Fitting a nanobody to a Flavobacteriaceae DUF2158 protein

How can a binder cover exposed hydrophobic side chains while satisfying the charges beside them? That is the problem at this site on a DUF2158 domain-containing protein from Flavobacteriaceae, where leucines and aromatic rings lie among acidic and basic residues on strands, loops and helices.

The target sequence: MKEIVQGNVVKLKSGGPEMTVLRVIGQENSNSREIHSDKLYVFGGHNIGDVVCEWFDKLDAKCKIFKSSSLELIKE

The starting nanobody: DVQLQASGGGSVQAGGSLRLSCVASQNDPFFFMMGWYRQVPGSQRERVALIGIFKITYAGSVEGRFTISRDNAKNSIYLQMNNLKPEDSAVYYCRAQPDDDYWGQGTQVTVSS

Computed backbone of the complex, before any changes:
Amino acid sequence: MKEIVQGNVVKLKSGGPEMTVLRVIGQENSNSREIHSDKLYVFGGHNIGDVVCEWFDKLDAKCKIFKSSSLELIKE
Amino acid sequence: DVQLQASGGGSVQAGGSLRLSCVASQNDPFFFMMGWYRQVPGSQRERVALIGIFKITYAGSVEGRFTISRDNAKNSIYLQMNNLKPEDSAVYYCRAQPDDDYWGQGTQVTVSS
Repeated sequence: MKEIVQGNVVKLKSGGPEMTVLRVIGQENSNSREIHSDKLYVFGGHNIGDVVCEWFDKLDAKCKIFKSSSLELIKE
Repeated sequence: DVQLQASGGGSVQAGGSLRLSCVASQNDPFFFMMGWYRQVPGSQRERVALIGIFKITYAGSVEGRFTISRDNAKNSIYLQMNNLKPEDSAVYYCRAQPDDDYWGQGTQVTVSS
């Protein structure tokens, strides 16, 4: 299975809109600020490998964090 | 708990400018999507401007007049509002995502003819 990485397009396996991957929590080549932020997300209950996604719902943009196991890669 | 601190509102005459600021705590993680919304009494909040990792979007009514920007070092966003019109009068709220929706307390903008 191809790993989901920043810039990919994904959707929930259960259905829903296509979403853009903004970051994978703990991803490589991160600067110290990004690493600190990842630690804060993990402290808040997320996991390394969780995926930050954005999508548009009509005129509004949405951003949420999903488990990678819930996502299907649509475009690289 | 996240606390977004919005400031910079006030009263101006039409054609004037204001700069709004919204500051999140350095104890908060990086917010991948932040933006400004506004609300007139009796109406729903409407999107004004959003700033994300890959793009910035504006409501059509403010495009060309308003500019959103972000200072990642200070965990802050700003809204430069030029050529203000009476219809821009509203309470302006900042918002941060992901996870729960985090909203600021609002700052009043009043534009007189």

Residues are numbered sequentially along each chain, without an antibody numbering scheme, and every substitution is in the nanobody, mostly in its binding loops, CDR1 to CDR3. All structures and binding changes are computed, not measured, with outcomes reflecting how a structure prediction model scores each interface.

1. What happens with P29M/R95K/Q97D/P98F? In CDR1, P29 rests on target L40 and Y41. In CDR3, R95 forms a salt bridge with target D60, Q97 hydrogen-bonds to the backbone of target A61 and C63, and P98 lies against target Y41, C63, K64 and I65. Predicted affinity falls sharply from that of the start, which remains the running best. No reliable pose emerges, and the blame cannot be divided.

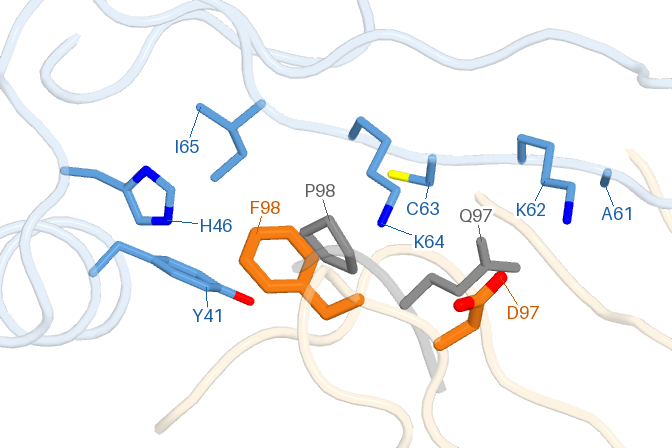
P98F and Q97D near target Y41, A61 and C63, with old side chains gray, new ones orange and target residues blue. Each close-up shows one of several predicted models, with close polar atoms joined by dashes; the text follows the consensus of the predictions, so the two can differ.

2. Can P98L alone improve on the proline's packing against target Y41 and C63 to I65? It is expected to hurt badly, and the model cannot place the binder with confidence. Leucine's branched hydrocarbon side chain may fit this spot poorly.

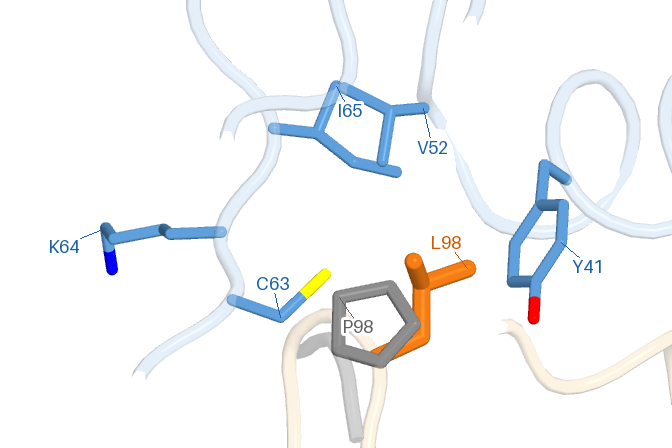
P98L beside target Y41, C63, K64 and I65.

3. How does R95Q/P98M fare, removing the charge that pairs with target D60 and the ring beside target Y41? It scores far below the running best, with an uncertain pose. The loss of the salt bridge, the longer side chain at 98, or both could be responsible.

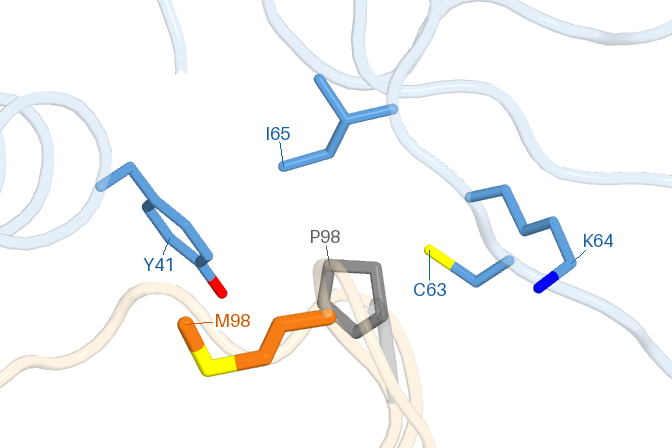
P98M, laid onto the earlier design's pose, near target Y41 and C63.

4. What about N27V/P29L/F32D/L50Y? In CDR1, N27 grazes target L40, P29 packs on target L40 and Y41, and F32 covers target L22, R23, Y41 and V52; L50 in CDR2 meets target A61. Predicted affinity is much lower, and no dependable complex forms. A charge on F32's largely hydrophobic patch is one suspect among several.

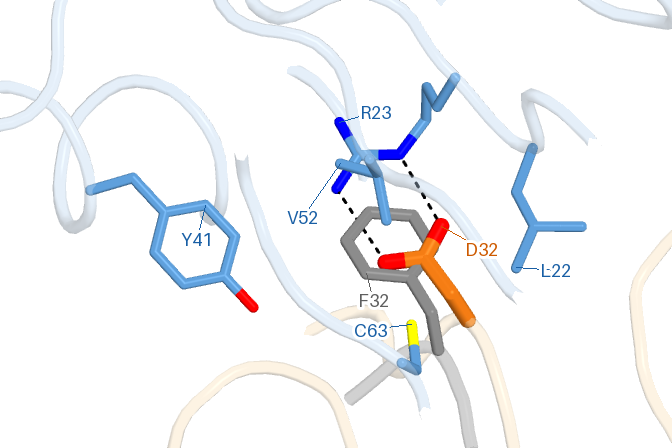
F32D among target L22, R23, Y41 and V52.

5. Do polar amides suit the interface in P29N/F54Q? P29 sits on target L40 and Y41, and F54 in CDR2 on target T20 and L22. The variant is far inferior by the score and has no trustworthy pose. Both substitutions give up hydrophobic surface, which may explain the loss.

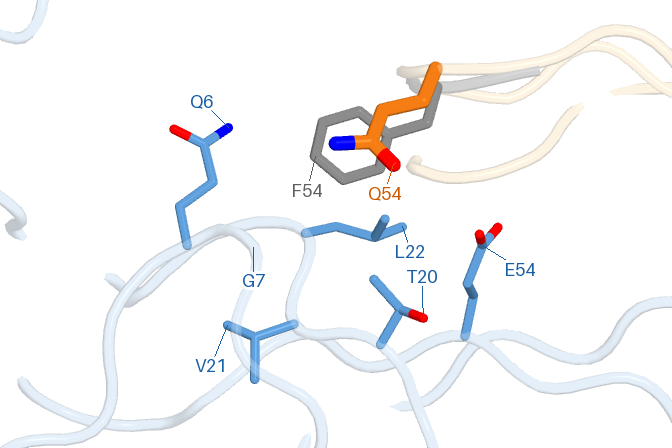
F54Q, laid onto the earlier design's pose, near target T20 and L22.

6. What comes of D28G/P98F, which replaces a CDR1 aspartate that skims target L40 and the proline against target Y41? Predicted affinity drops steeply, leaving the docking uncertain. Phenylalanine may crowd position 98, though glycine could also loosen CDR1.

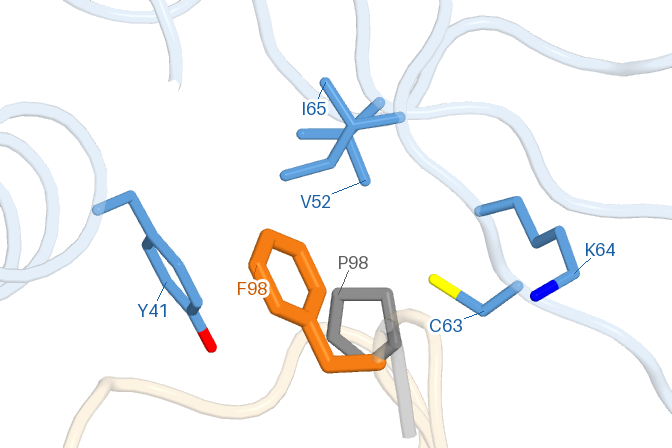
P98F near target Y41, V52 and C63.

7. Can lysine stand in for arginine in R95K? R95 pairs with target D60 while lying close to the like charge of target K62. The swap is expected to hurt greatly, and no confident placement is found. Since the charge is kept, arginine's reach or its broad hydrogen-bonding head probably matters.

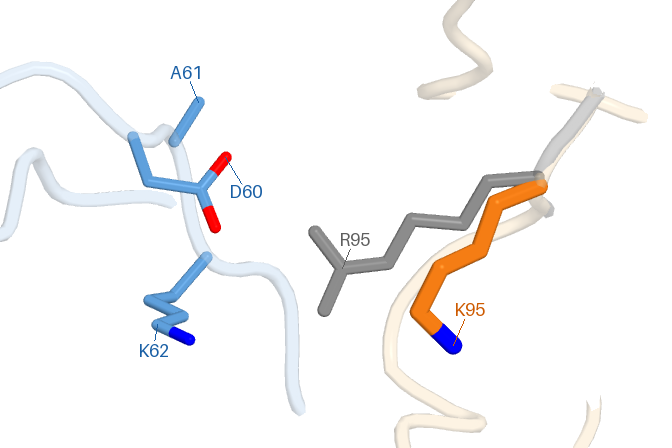
R95K, laid onto the earlier design's pose, near target D60 and K62.

8. Where does Q26H/P29K/F32P/P98E lead? Q26 in CDR1 brushes target R33, while P29, F32 and P98 all pack around target Y41. It scores far below the running best, without a credible pose. Bringing in charges and removing an aromatic ring may disrupt that cluster.

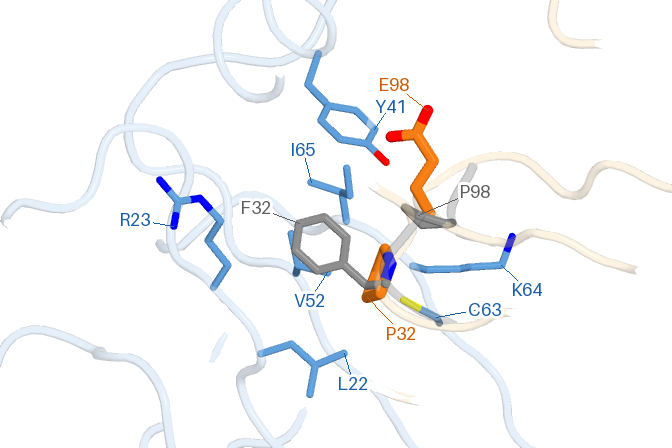
F32P and P98E, laid onto the earlier design's pose, around target Y41, V52 and C63.

9. How about D28T/F31G/F32D/P98Y? D28 and F31 make only glancing contact with target L40 and Y41 respectively, whereas F32 and P98 press on target Y41 and its neighbors. Predicted affinity is again much lower, and the pose is unresolved. F32D recurs here, but never alone, so its cost remains unknown.

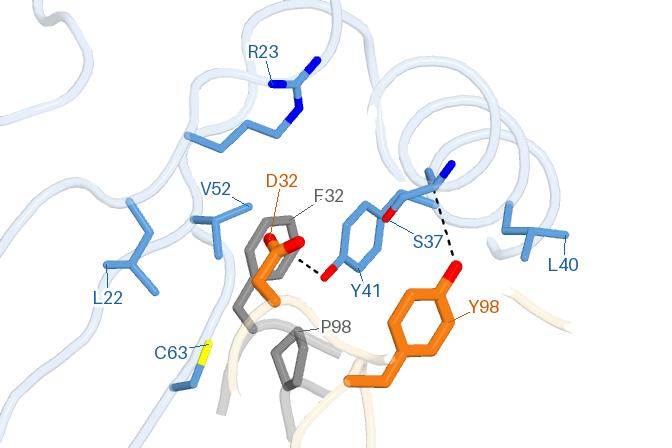
P98Y and F32D near target L22, Y41 and V52.

10. Does N27L matter, given that N27 hardly reaches target L40? Predicted affinity falls a long way, and the model loses confidence in the pose. The contacts do not explain this; the asparagine may help shape CDR1.

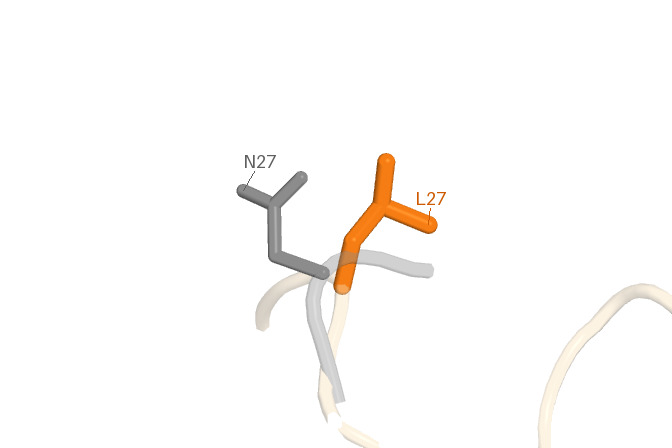
N27L, with no target residue close enough to be drawn.

11. What follows from F32W/L50I/K55M/Q97T? F32 covers the patch around target V52, L50 meets target A61, K55 in CDR2 leans on target F56, and Q97 bonds to the backbone of target A61 and C63. The result is inferior by the score. W32 and M55 keep their predecessors' partners, but I50 only grazes the target, T97 bonds to C63 alone, and binder T57 leaves target F56. These thinner contacts may account for the decline.

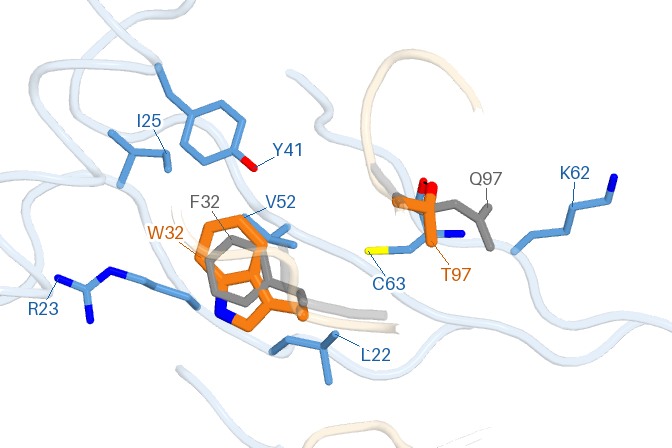
F32W and Q97T near target L22, Y41, V52 and C63.

12. What does P29G do, removing the ring that rests on target L40 and Y41? Predicted affinity is far lower. G29 merely brushes target R33 and L40, while binder F32 loses target L22 and binder T57 loses target F56. Position 29 apparently needs a side chain to pack here and perhaps to steady the loop.

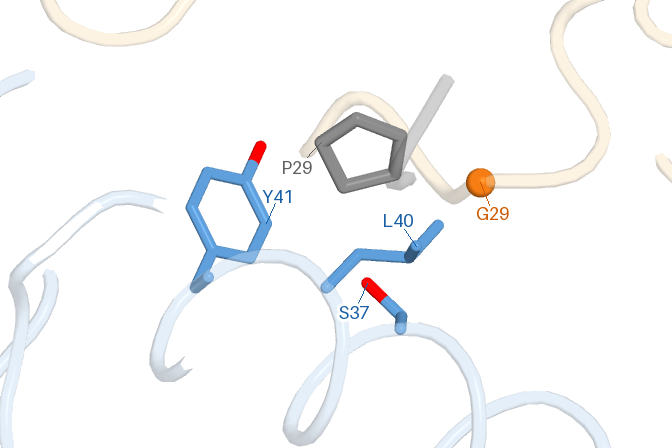
P29G beside target S37, L40 and Y41.

13. How does T57D fare, putting an acid where a CDR2 threonine packs on target F56? Predicted affinity rises, and this variant becomes the running best. D57 makes no consistent contact with the target, so the contacts leave the gain unexplained.

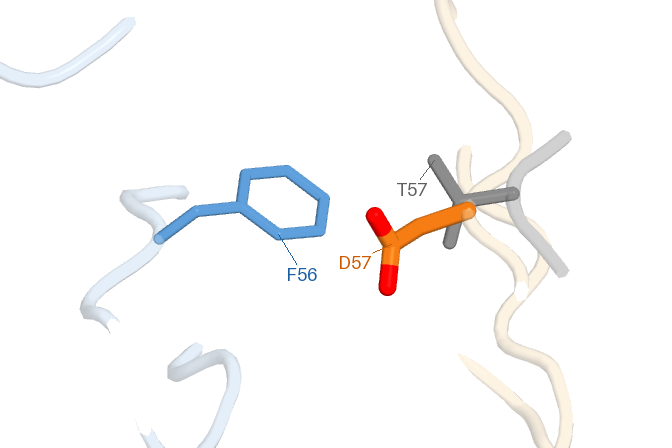
T57D beside target F56.

14. With D57 carried forward, does P98K suit the proline's place against target Y41 and C63 to I65? It is expected to hurt severely, and no secure pose results. A long, positive side chain may be unwelcome so near target K64.

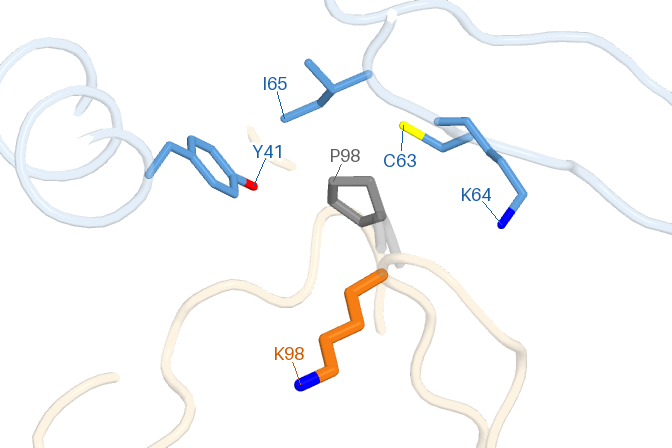
P98K near target Y41, C63 and K64.

15. What of Q97S/P98D, which shortens the glutamine bonded to the backbone of target A61 and C63 and puts an acid beside target Y41? It scores far below the running best, with no reliable placement. Serine may not reach, or aspartate may be costly to bury; the trial cannot separate them.

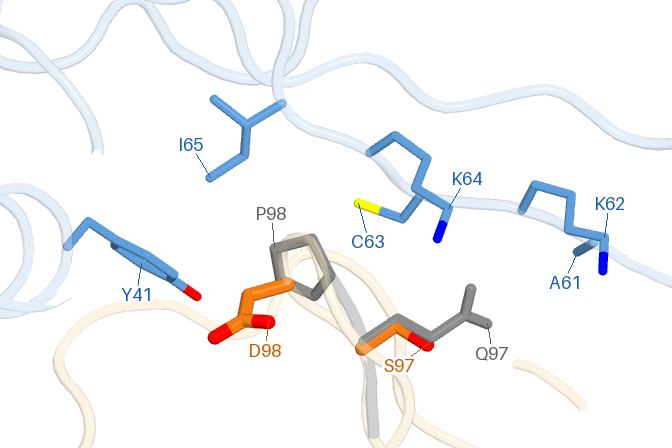
P98D and Q97S, laid onto the earlier design's pose, near target Y41, A61 and C63.

16. Does F32W/Q97L pay, enlarging the ring over target V52 and replacing the glutamine bonded to target A61 and C63? Predicted affinity falls. W32 keeps the same partners and L97 packs on target C63, but binder P98 loses target K64 and binder D99 loses its packing on target H46. CDR3 may be seated less well, though either substitution could be the cause.

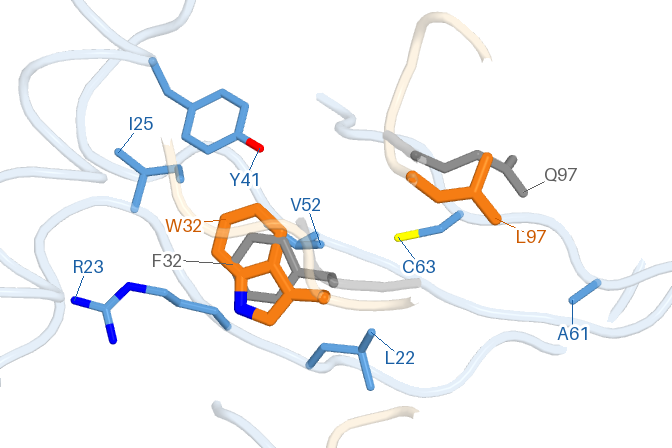
F32W and Q97L near target Y41, V52, A61 and C63.

17. What happens when P29G/D57Y removes the proline on target L40 and Y41 and replaces an aspartate that has no regular partner? The variant is far inferior by the score, and its pose is uncertain. P29G was already costly alone, so little can be learned about the tyrosine.

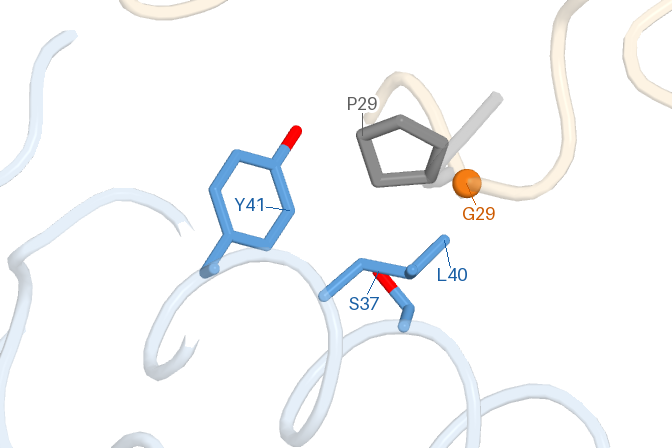
P29G near target S37, L40 and Y41.

18. How does G52T/Q97M turn out? G52 in CDR2 has no lasting target contact, and Q97 bonds to the backbone of target A61 and C63. The pair is expected to help and joins D57 in the running best. T52 hydrogen-bonds to target E54, while M97 trades the backbone bonds for packing on target K62 and C63. A hydroxyl suits a carboxylate and flexible methionine can mold to a surface, but neither is tested alone.

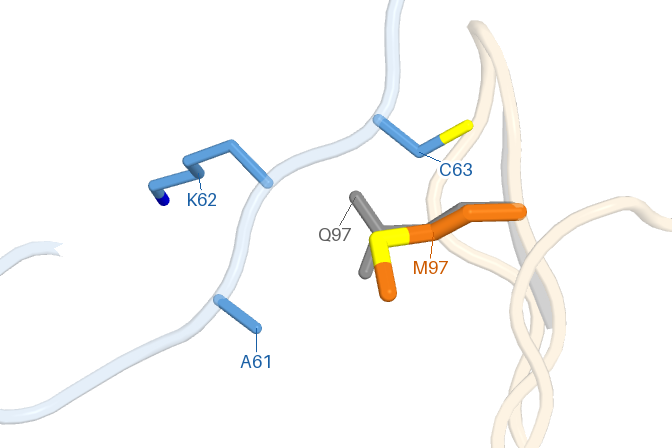
Q97M against target A61, K62 and C63.

19. What does D28E/P29I/F31I/P98N bring? D28 skims target L40, F31 skims target Y41, P29 packs on both, and P98 lies against target Y41 and C63 to I65. Predicted affinity is higher, and the set is carried forward. E28 hydrogen-bonds to and packs on target H36, I29 keeps the proline's partners, I31 stays peripheral, and N98 hydrogen-bonds to and packs on target Y41. Binder L50 and D57 now meet target F56, and binder D99 swaps its bond to target H46 for one to the backbone of target I65, although binder M97 loses target C63. New hydrogen bonds with hydrophobic cover retained may explain the gain, which belongs to the whole set.

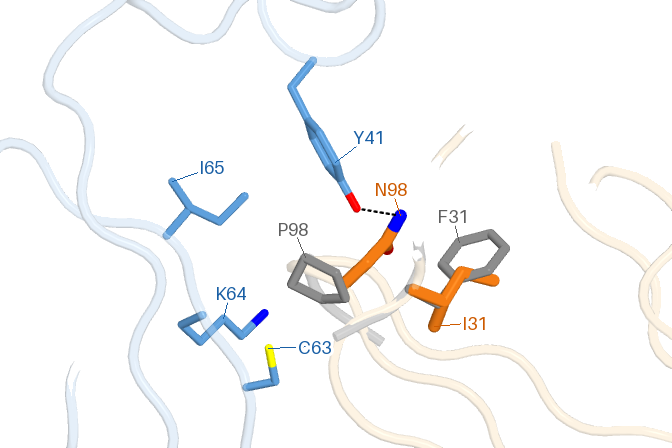
P98N and F31I near target Y41, C63, K64 and I65.

That variant is the overall best, carrying D28E/P29I/F31I/G52T/T57D/Q97M/P98N. It scores far above the start, and its interface is predicted with confidence.

The final sequence: DVQLQASGGGSVQAGGSLRLSCVASQNEIFIFMMGWYRQVPGSQRERVALITIFKIDYAGSVEGRFTISRDNAKNSIYLQMNNLKPEDSAVYYCRAMNDDDYWGQGTQVTVSS

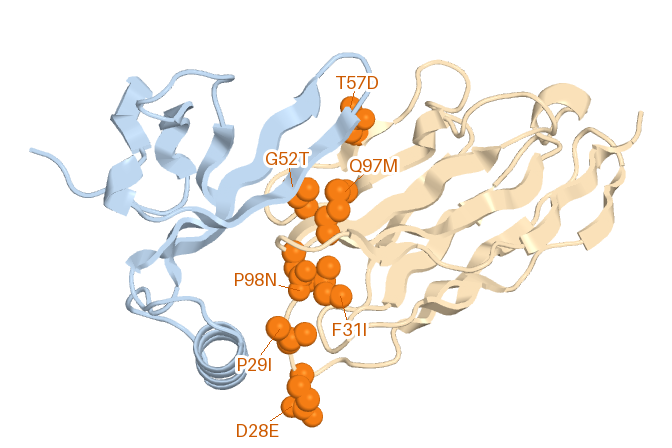
The final complex, with the target pale blue, the binder pale orange and side chains that differ from the start as orange spheres.

What, then, does this target want? The predictions favor hydrophobic cover ringed by well-placed polar groups. Around target L40, Y41 and V52, that means proline or isoleucine at binder position 29 and phenylalanine at 32, with the backbone of binder F30 bonding to target S37 and Y41. Binder I53 and F54 cover target L22, and binder M33, L50 and K55 meet target F56.

Among polar contacts, the predictions favor arginine at 95 for target D60. They also favor glutamate at 28 for target H36, threonine at 52 for target E54 and asparagine at 98 for target Y41, though these, like methionine at 97, are supported only in combination. Aspartate at 57 is expected to help on its own, for unclear reasons.

The substitutions most clearly predicted to hurt are leucine at 27, glycine at 29, lysine at 95, and leucine or lysine at 98. Aromatic or acidic residues at 98 and replacements for F32 also appear only in lower-scoring variants, but always alongside other changes, so the case for avoiding them is weaker.